# Fitting a nanobody to a Caulobacter RelE/ParE toxin

How do you grip a surface where greasy side chains, positive charges and exposed backbone sit side by side? Nonpolar groups favor burial, while polar groups that give up water need new partners. That was the problem posed by this site on a type II toxin-antitoxin system RelE/ParE family toxin from Caulobacter. Every structure and binding outcome here was computed, and none has experimental support.

Target: MPPRPEGGVSAAGGDPGKPGLKPVRLSKTATADIRSIGNDIAIDKPRAAEAFVEQIIQRCHSIADAPEGYGLRSAFGTGVRGVAIRPYVILYRVREKDILILGVRHGARRPTPFR

Starting nanobody: QVQLQESGGGLVQAGGSLTLSCAVSGLILVIGQIGWFRQAPGKEREFVAAILWKSGSTYYTDSVKGRFTISRDNAKNTVFLQMNSLKPEDTAVYYCAALPGFSSNIDPDEEYYNYWGQGTQVTVSS

Predicted complex (target, then binder):
């Protein structure tokens, strides 16, 4: 079961009178990372690759439930937070109006900062 | 990672109708919403309409409400813009664009749309 952020799911999308969740946006780098991860897995395990890509995307969307619920990963840049999806980490930043997914990196690799 | 191709533009008389298509390909699982934008000669590009990929919820700029309908083919990765009661003021190059991610609301701000088609010309003669 994927880890859940603190706090519950709000009434986003179902009640126009209540505040919605911040949108989650994927950078071009994050999209390219996800495609690369999927392609690498598909070399040996094509059925598993599709399932894992979907899990990454679903984990990205779940960040909106508690944007500050995951720890800072300062080695990746100022304000960057990380959500594990082993063996990878989803790197993101909470901005004033949205949540930006910066990239998806292998947890065993040396961090490279995002701007 | 995401490719977009518009089609269906052309010349039409005022009061006429036209349907634009936007074929979406690539890593489609990341797409949160598809928007249509337009740019008239000498003007800045402006938002026209958008649809949330999963829910099908739609939003329109005021000048096209009641005349334009955005929709998505459930079986295909294609978004349509049905344009009725066309006016000379609708003359523009129309672009479709993709915003990757998730939102329960439409975002009309073009700076968040990462992927763009090449555009299709719509000309409405008086």
């Amino acid at each position: 079961m994927p880890p859940r952020p603190e706090g519950g799911v709000s009434a986003a999308g179902g009640d126009p009178g209540k505040p919605g969740l911040k949108p989650v946006r994927l950078s071009k780098t994050a999209t390219a990372d996800i495609r690369s991860i999927g392609n690498d897995i598909a070399i040996d395990k094509p059925r598993a690759a599709e399932a894992f890509v979907e899990q990454i995307i679903q984990r990205c969307h779940s960040i909106a439930d508690a944007p500050e619920g995951y720890g800072l990963r300062s080695a990746f840049g100022t304000g960057v937070r990380g959500v594990a999806i082993r063996p990878y980490v989803i790197l993101y930043r909470v901005r004033e109006k949205d949540i930006l997914i910066l990239g998806v990196r292998h947890g065993a690799r040396r961090p490279t900062p995002f701007r | 990672q995401v490719q977009l191709q518009e089609s269906g533009g052309g010349l039409v008389q005022a009061g006429g109708s036209l349907t634009l298509s936007c074929a979406v390909s690539g890593l489609i699982l990341v797409i949160g919403q598809i928007g249509w934008f337009r740019q008239a000669p000498g003007k800045e590009r402006e938002f026209v309409a958008a649809i949330l990929w999963k829910s099908g919820s739609t939003y329109y700029t005021d000048s096209v409400k009641g005349r334009f309908t955005i929709s998505r083919d459930n079986a295909k990765n294609t978004v349509f813009l049905q344009m009725n009661s066309l006016k000379p003021e609708d003359t523009a190059v129309y672009y479709c664009a993709a915003l990757p991610g998730f939102s329960s609301n439409i975002d009309p701000d073009e700076e968040y749309y990462n992927y763009w088609g090449q555009g299709t010309q719509v000309t409405v003669s008086s």

Numbering runs sequentially along each chain, without an antibody scheme. At the start, the binder's CDR1 loop lay against the target's helices at T31, I34, R35 and I57, while CDR3 ran along the target strand from V24 to L26. Each candidate added a mutation to the current lead and was compared with it.

## 1. G101Q

The model said G101Q greatly weakened the interface. The binder's G101 had only grazed the target's V24, R25 and L26, and with glutamine no reliable pose emerged. Its neighbors on both sides hydrogen-bonded to that strand's backbone, so a side chain here may have obstructed the pairing.

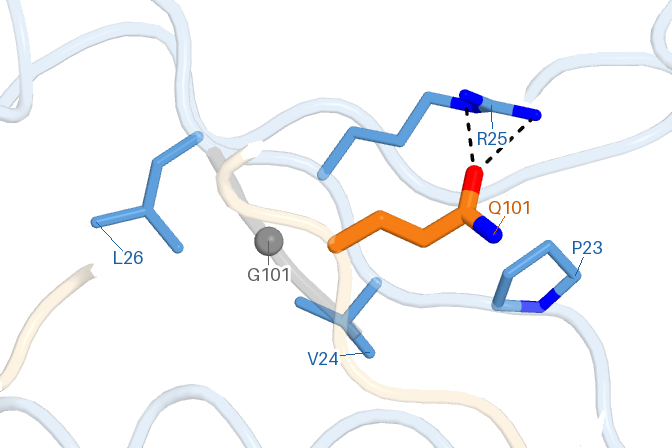
G101Q beside the target's P23, V24, R25 and L26, with the old side chain in gray, the new one in orange and target residues in blue. Throughout, dashed lines are the polar contacts of just the one model drawn; the text goes by what most predictions agree on, which may be fewer bonds.

## 2. V30I

In terms of predicted binding, V30I was a large step backward. Valine in CDR1 had nestled among the target's L26, T31 and I57, but the isoleucine candidate could not be placed with confidence. Isoleucine adds just one carbon, which suggests that this hydrophobic spot had little room to spare.

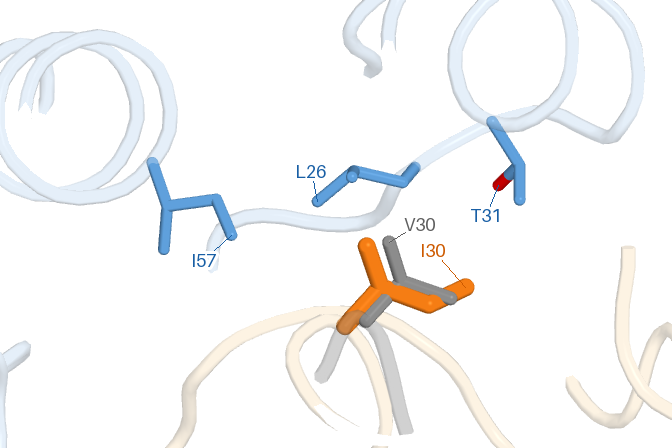
V30I with the target's L26, T31 and I57.

## 3. Y115R

Y115R was classified as strongly affinity-reducing in the prediction. The CDR3 tyrosine had rested against the target's K28, and arginine left no dependable pose. An aromatic ring can lie along a lysine's carbon chain, whereas arginine probably brought like charges together.

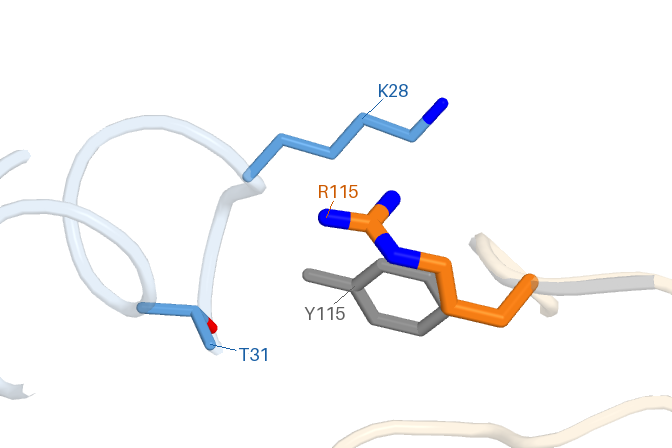
Y115R, laid onto the earlier design's pose, with the target's K28 and T31.

## 4. P100A

The binder bearing P100A outperformed the current lead in the model. Like proline, alanine made a backbone hydrogen bond with the target's L26. The pose shifted, and the binder's L27 lost contact with the target's R35, so the contacts did not explain the gain. Removing the proline ring may have let CDR3 settle more comfortably along the strand. P100A was carried forward.

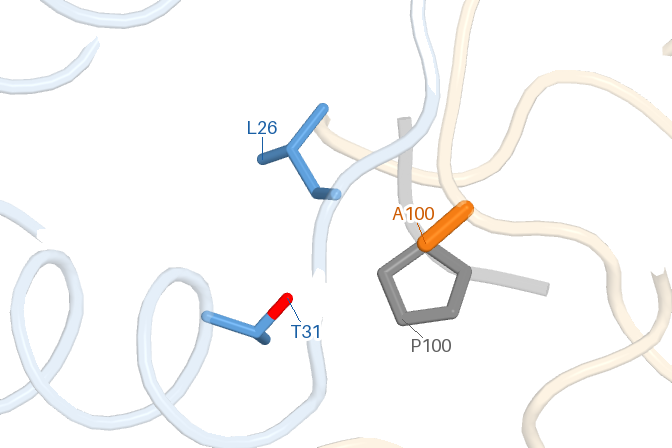
P100A with the target's L26 and T31.

## 5. S57N

Versus the current lead, S57N was predicted to be about an equally good binder. The CDR2 serine had no consistent target contact, and in a shifted pose asparagine just brushed the target's G13 and G14. Such a glancing encounter with a glycine-rich stretch probably offered little. Serine stayed.

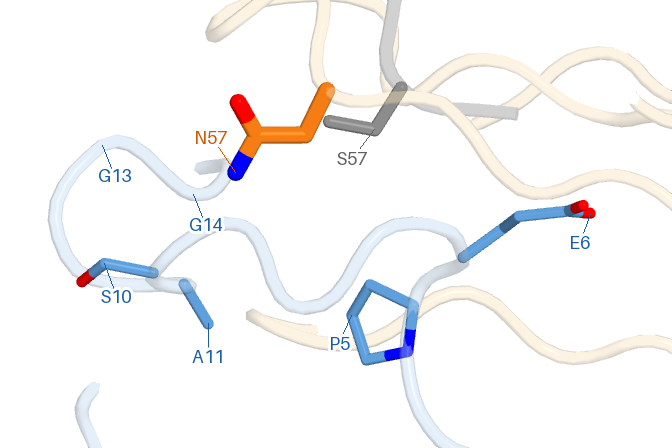
S57N with the target's P5, E6, S10, A11, G13 and G14.

## 6. L29Y

According to the model, L29Y weakened the interface. Tyrosine kept the CDR1 leucine's contact with the target's I57 and added a hydrogen bond to the target's E50. As the pose moved, the binder's L27 and V30 also picked up the target's R35 and T31, respectively. Why did it lose? The contacts did not say, though an exposed hydrogen bond competes with water, and the ring may have fitted less well than leucine.

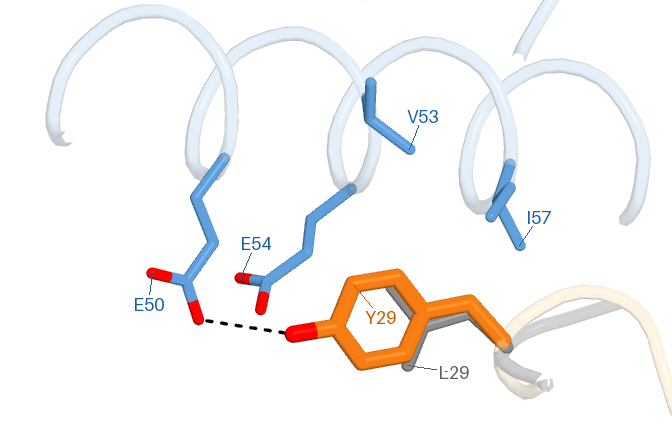
L29Y with the target's E50, V53, E54 and I57.

## 7. S104H

For predicted binding, S104H was neither a gain nor a loss. Serine and histidine at this CDR3 position both leaned on the target's K18, and a shift in pose returned the binder's L27 to the target's R35. A flexible loop lysine can presumably accommodate either neighbor. The lead was unchanged.

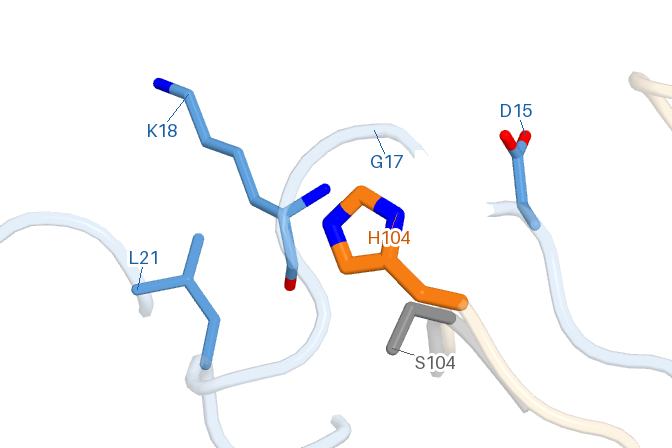
S104H, with the old binder laid onto the new pose, near the target's D15, G17, K18 and L21.

## 8. L27Y

The prediction put L27Y in the affinity-reducing class. The CDR1 leucine had touched the target's T31 and I34, while tyrosine touched I34 and R35. In the shifted pose, the binder's V30 traded the target's I57 for T31. Its F102 also lost the target's V24, and its D107 lost the salt bridge to the target's R25. The larger ring seems to have been accommodated at the expense of contacts in both loops.

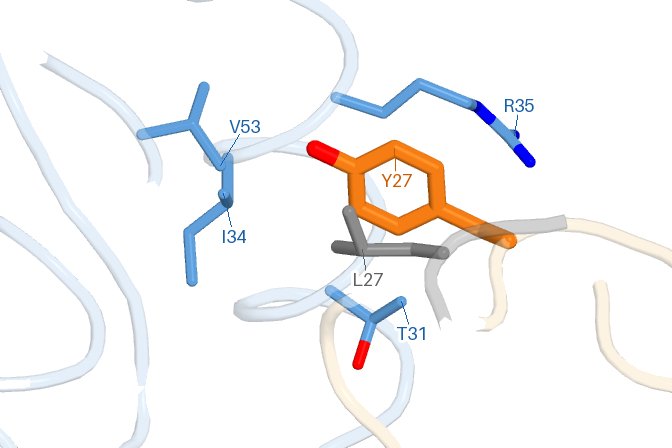
L27Y with the target's T31, I34, R35 and V53.

## 9. V30L

The binder bearing V30L was computed to underperform the current lead. Valine had contacted the target's L26 and I57. Leucine kept I57 but exchanged L26 for T31, and the pose shifted, giving the binder's Y115 a hydrogen bond to that threonine. Together with the isoleucine result, this suggested that being hydrophobic was not enough here without valine's compact shape.

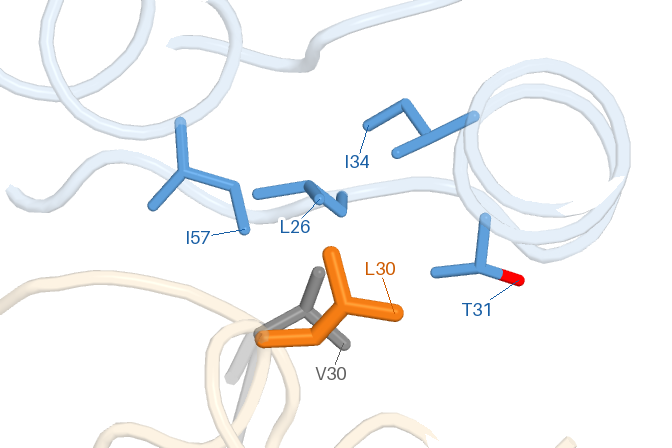
V30L with the target's L26, T31, I34 and I57.

## 10. L29N

Against the current lead, L29N was probably a far weaker binder, by the model's estimate. Leucine's contact with the target's I57 vanished, and the nanobody took a different pose in which asparagine only skimmed the target's E54. Asparagine is close to leucine in size but polar, so the likely loss was hydrophobic cover for I57. Tyrosine had kept that contact and suffered less.

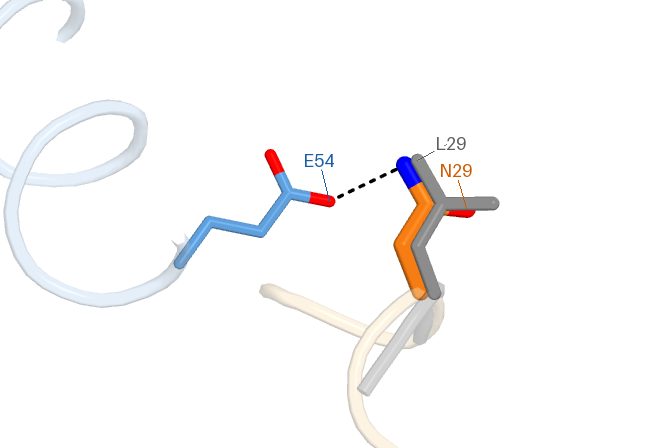
L29N, with the old binder laid onto the new pose, beside the target's E54.

## 11. S104Y

The model said S104Y left the interface about as strong as before. Where serine had sat against the target's K18, tyrosine made only faint contact in a shifted pose. Since histidine had also been neutral, this position appeared to contribute little through its side chain. Serine was kept.

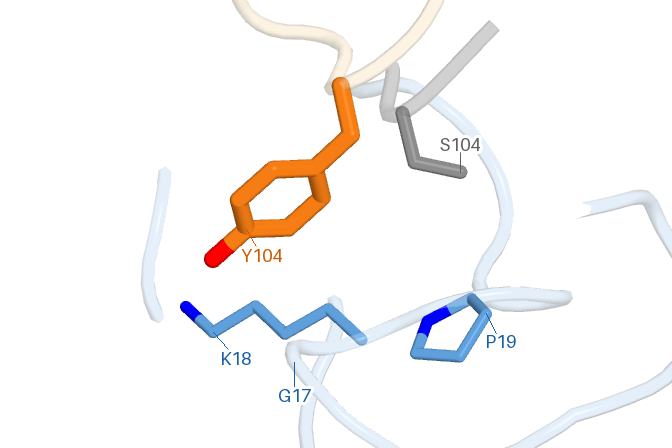
S104Y with the target's G17, K18 and P19.

## 12. V30E

In terms of modelled binding, V30E fell far behind the current lead. Valine's contacts with the target's L26 and I57 gave way to no credible pose at all. Glutamate is longer as well as charged, so it probably added the cost of burying a carboxylate to the poor fit suspected for isoleucine and leucine.

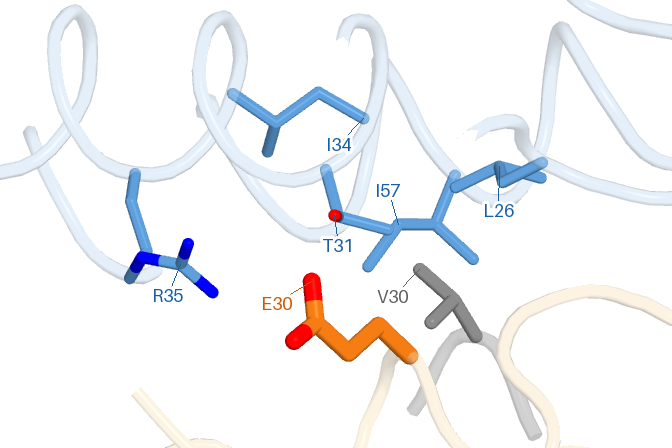
V30E with the target's L26, T31, I34, R35 and I57.

## 13. L27R

L27R was classed as sharply affinity-reducing by the model. Leucine had lain against the target's T31 and I34, and with arginine the complex could not be confidently modelled. Like tyrosine, arginine may have been too large, and it would also have brought positive charge near the target's R35.

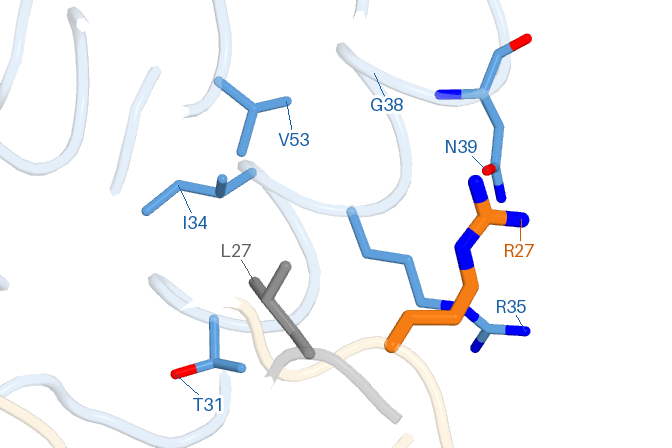
L27R, laid onto the earlier design's pose, with the target's T31, I34, R35, G38, N39 and V53.

## 14. G56Q

The binder bearing G56Q was predicted to perform like the current lead. The pose moved, but neither glycine nor glutamine at this CDR2 position held a steady contact with the target. The substitution that had been so costly at binder position 101 was tolerated here, presumably because it lay outside the interface. It was not adopted.

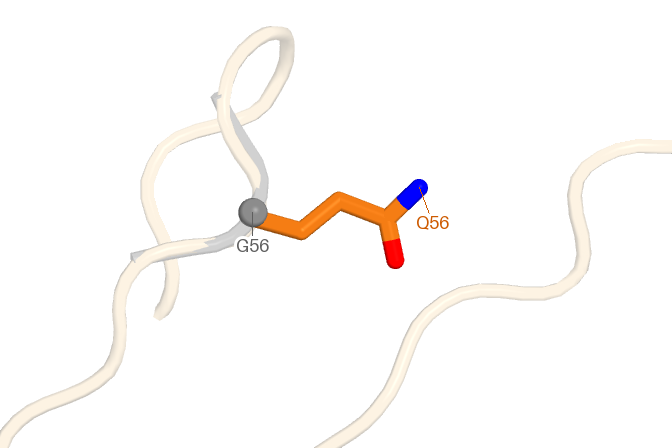
G56Q, with the old binder laid onto the new pose and no target residue close enough to be drawn.

## 15. Y112H

Versus the current lead, Y112H was expected to be the stronger binder. Both rings lay against the target's R25 from CDR3. The visible differences came elsewhere as the pose shifted: the binder's V30 regained the target's T31, and its Y115 formed a hydrogen bond to the same residue. A smaller side chain beside R25 may have let the nanobody seat better. Y112H joined P100A in the lead.

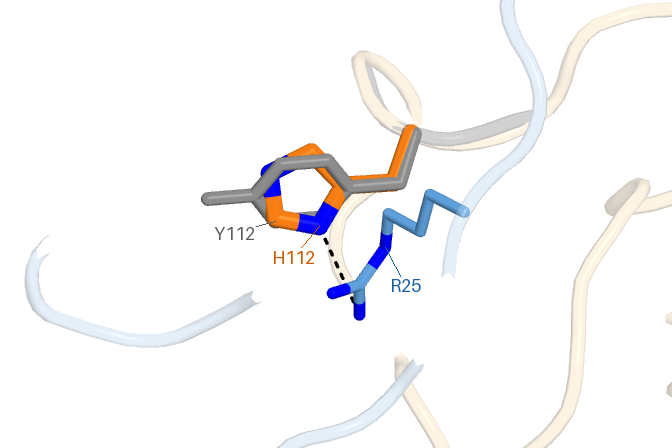
Y112H, with the old binder laid onto the new pose, beside the target's R25.

## 16. G26S

The model said G26S severely weakened the interface. This CDR1 glycine had made only marginal contact with the target's R35, yet serine left no trustworthy pose. So light a contact could hardly explain that. Glycine permits backbone angles that other residues resist, and the loop may have needed them to present its hydrophobic side chains.

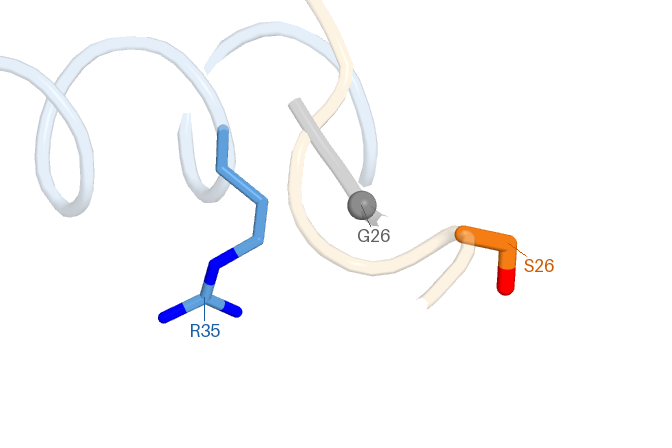
G26S with the target's R35.

## 17. H112N

In predicted binding, H112N neither gained nor lost ground. Asparagine kept histidine's contact with the target's R25 and added a hydrogen bond to it. With the pose shifted, the binder's F102 reached the target's L26, while its V30 and Y115 lost their interactions with the target's T31. These changes may have cancelled out, and a ring was apparently not essential. Histidine stayed.

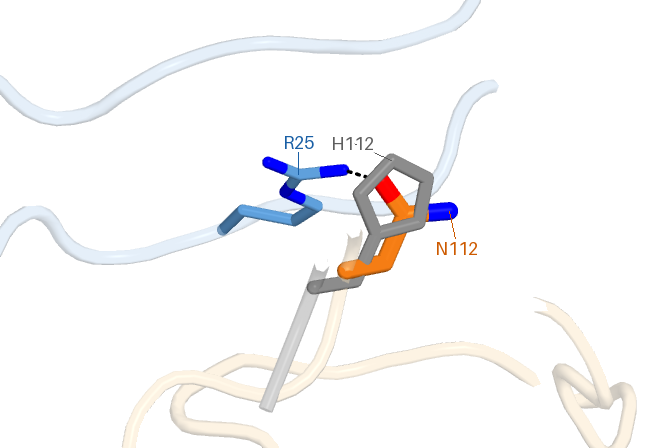
H112N with the target's R25.

## 18. P108T

P108T came out as affinity-neutral in the prediction. The CDR3 proline had no lasting target contact, whereas threonine met the target's P16. The pose shifted and the binder's F102 lost the target's V24, so a peripheral gain may have been offset by a more central loss. Proline was retained.

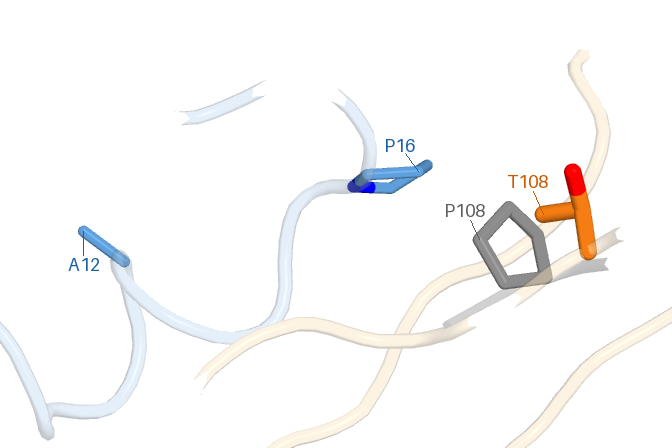
P108T with the target's A12 and P16.

## What this target wanted from a binder

The best design was P100A/Y112H. It was predicted to bind far better than the starting nanobody, although confidence in its modelled interface was only moderate.

Final nanobody: QVQLQESGGGLVQAGGSLTLSCAVSGLILVIGQIGWFRQAPGKEREFVAAILWKSGSTYYTDSVKGRFTISRDNAKNTVFLQMNSLKPEDTAVYYCAALAGFSSNIDPDEEHYNYWGQGTQVTVSS

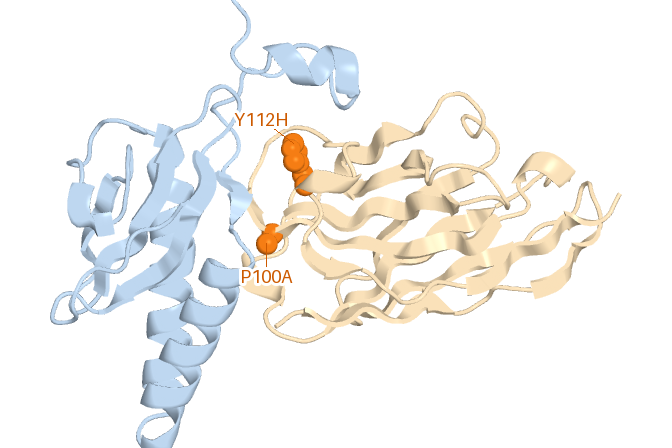
The whole final complex, with the target in pale blue, the binder in pale orange and the side chains that differ from the start as orange spheres.

Against the target's helices, the predictions favored closely fitted aliphatic side chains in CDR1: L27 on the target's I34, L29 on its I57, and V30 among its L26, T31 and I57. Every larger or more polar replacement tried at these positions fared worse.

Along the target's strand, they favored backbone pairing by CDR3, with alanine preferred to proline at position 100. The binder's A100 and N114 hydrogen-bonded to the backbone of the target's L26, and its F102 bonded to V24 while covering V24, I57 and H61. The target's R25 met the binder's D107 in a salt bridge and was best flanked by a modest polar residue, histidine or asparagine, at binder position 112. The binder's Y115 lay against the target's K28 and hydrogen-bonded to T31. F102, D107 and N114 were never mutated, so their importance rested on contacts alone, as did that of the binder's Q1 beside the target's T31, A32 and R35.

The changes tried at binder positions 56, 57, 104 and 108 made little predicted difference. Above all, the predictions favored keeping the binder's G26 and G101, avoiding arginine near the target's K28 and R35, and preserving the hydrophobic fit of CDR1, even when a replacement offered an extra hydrogen bond.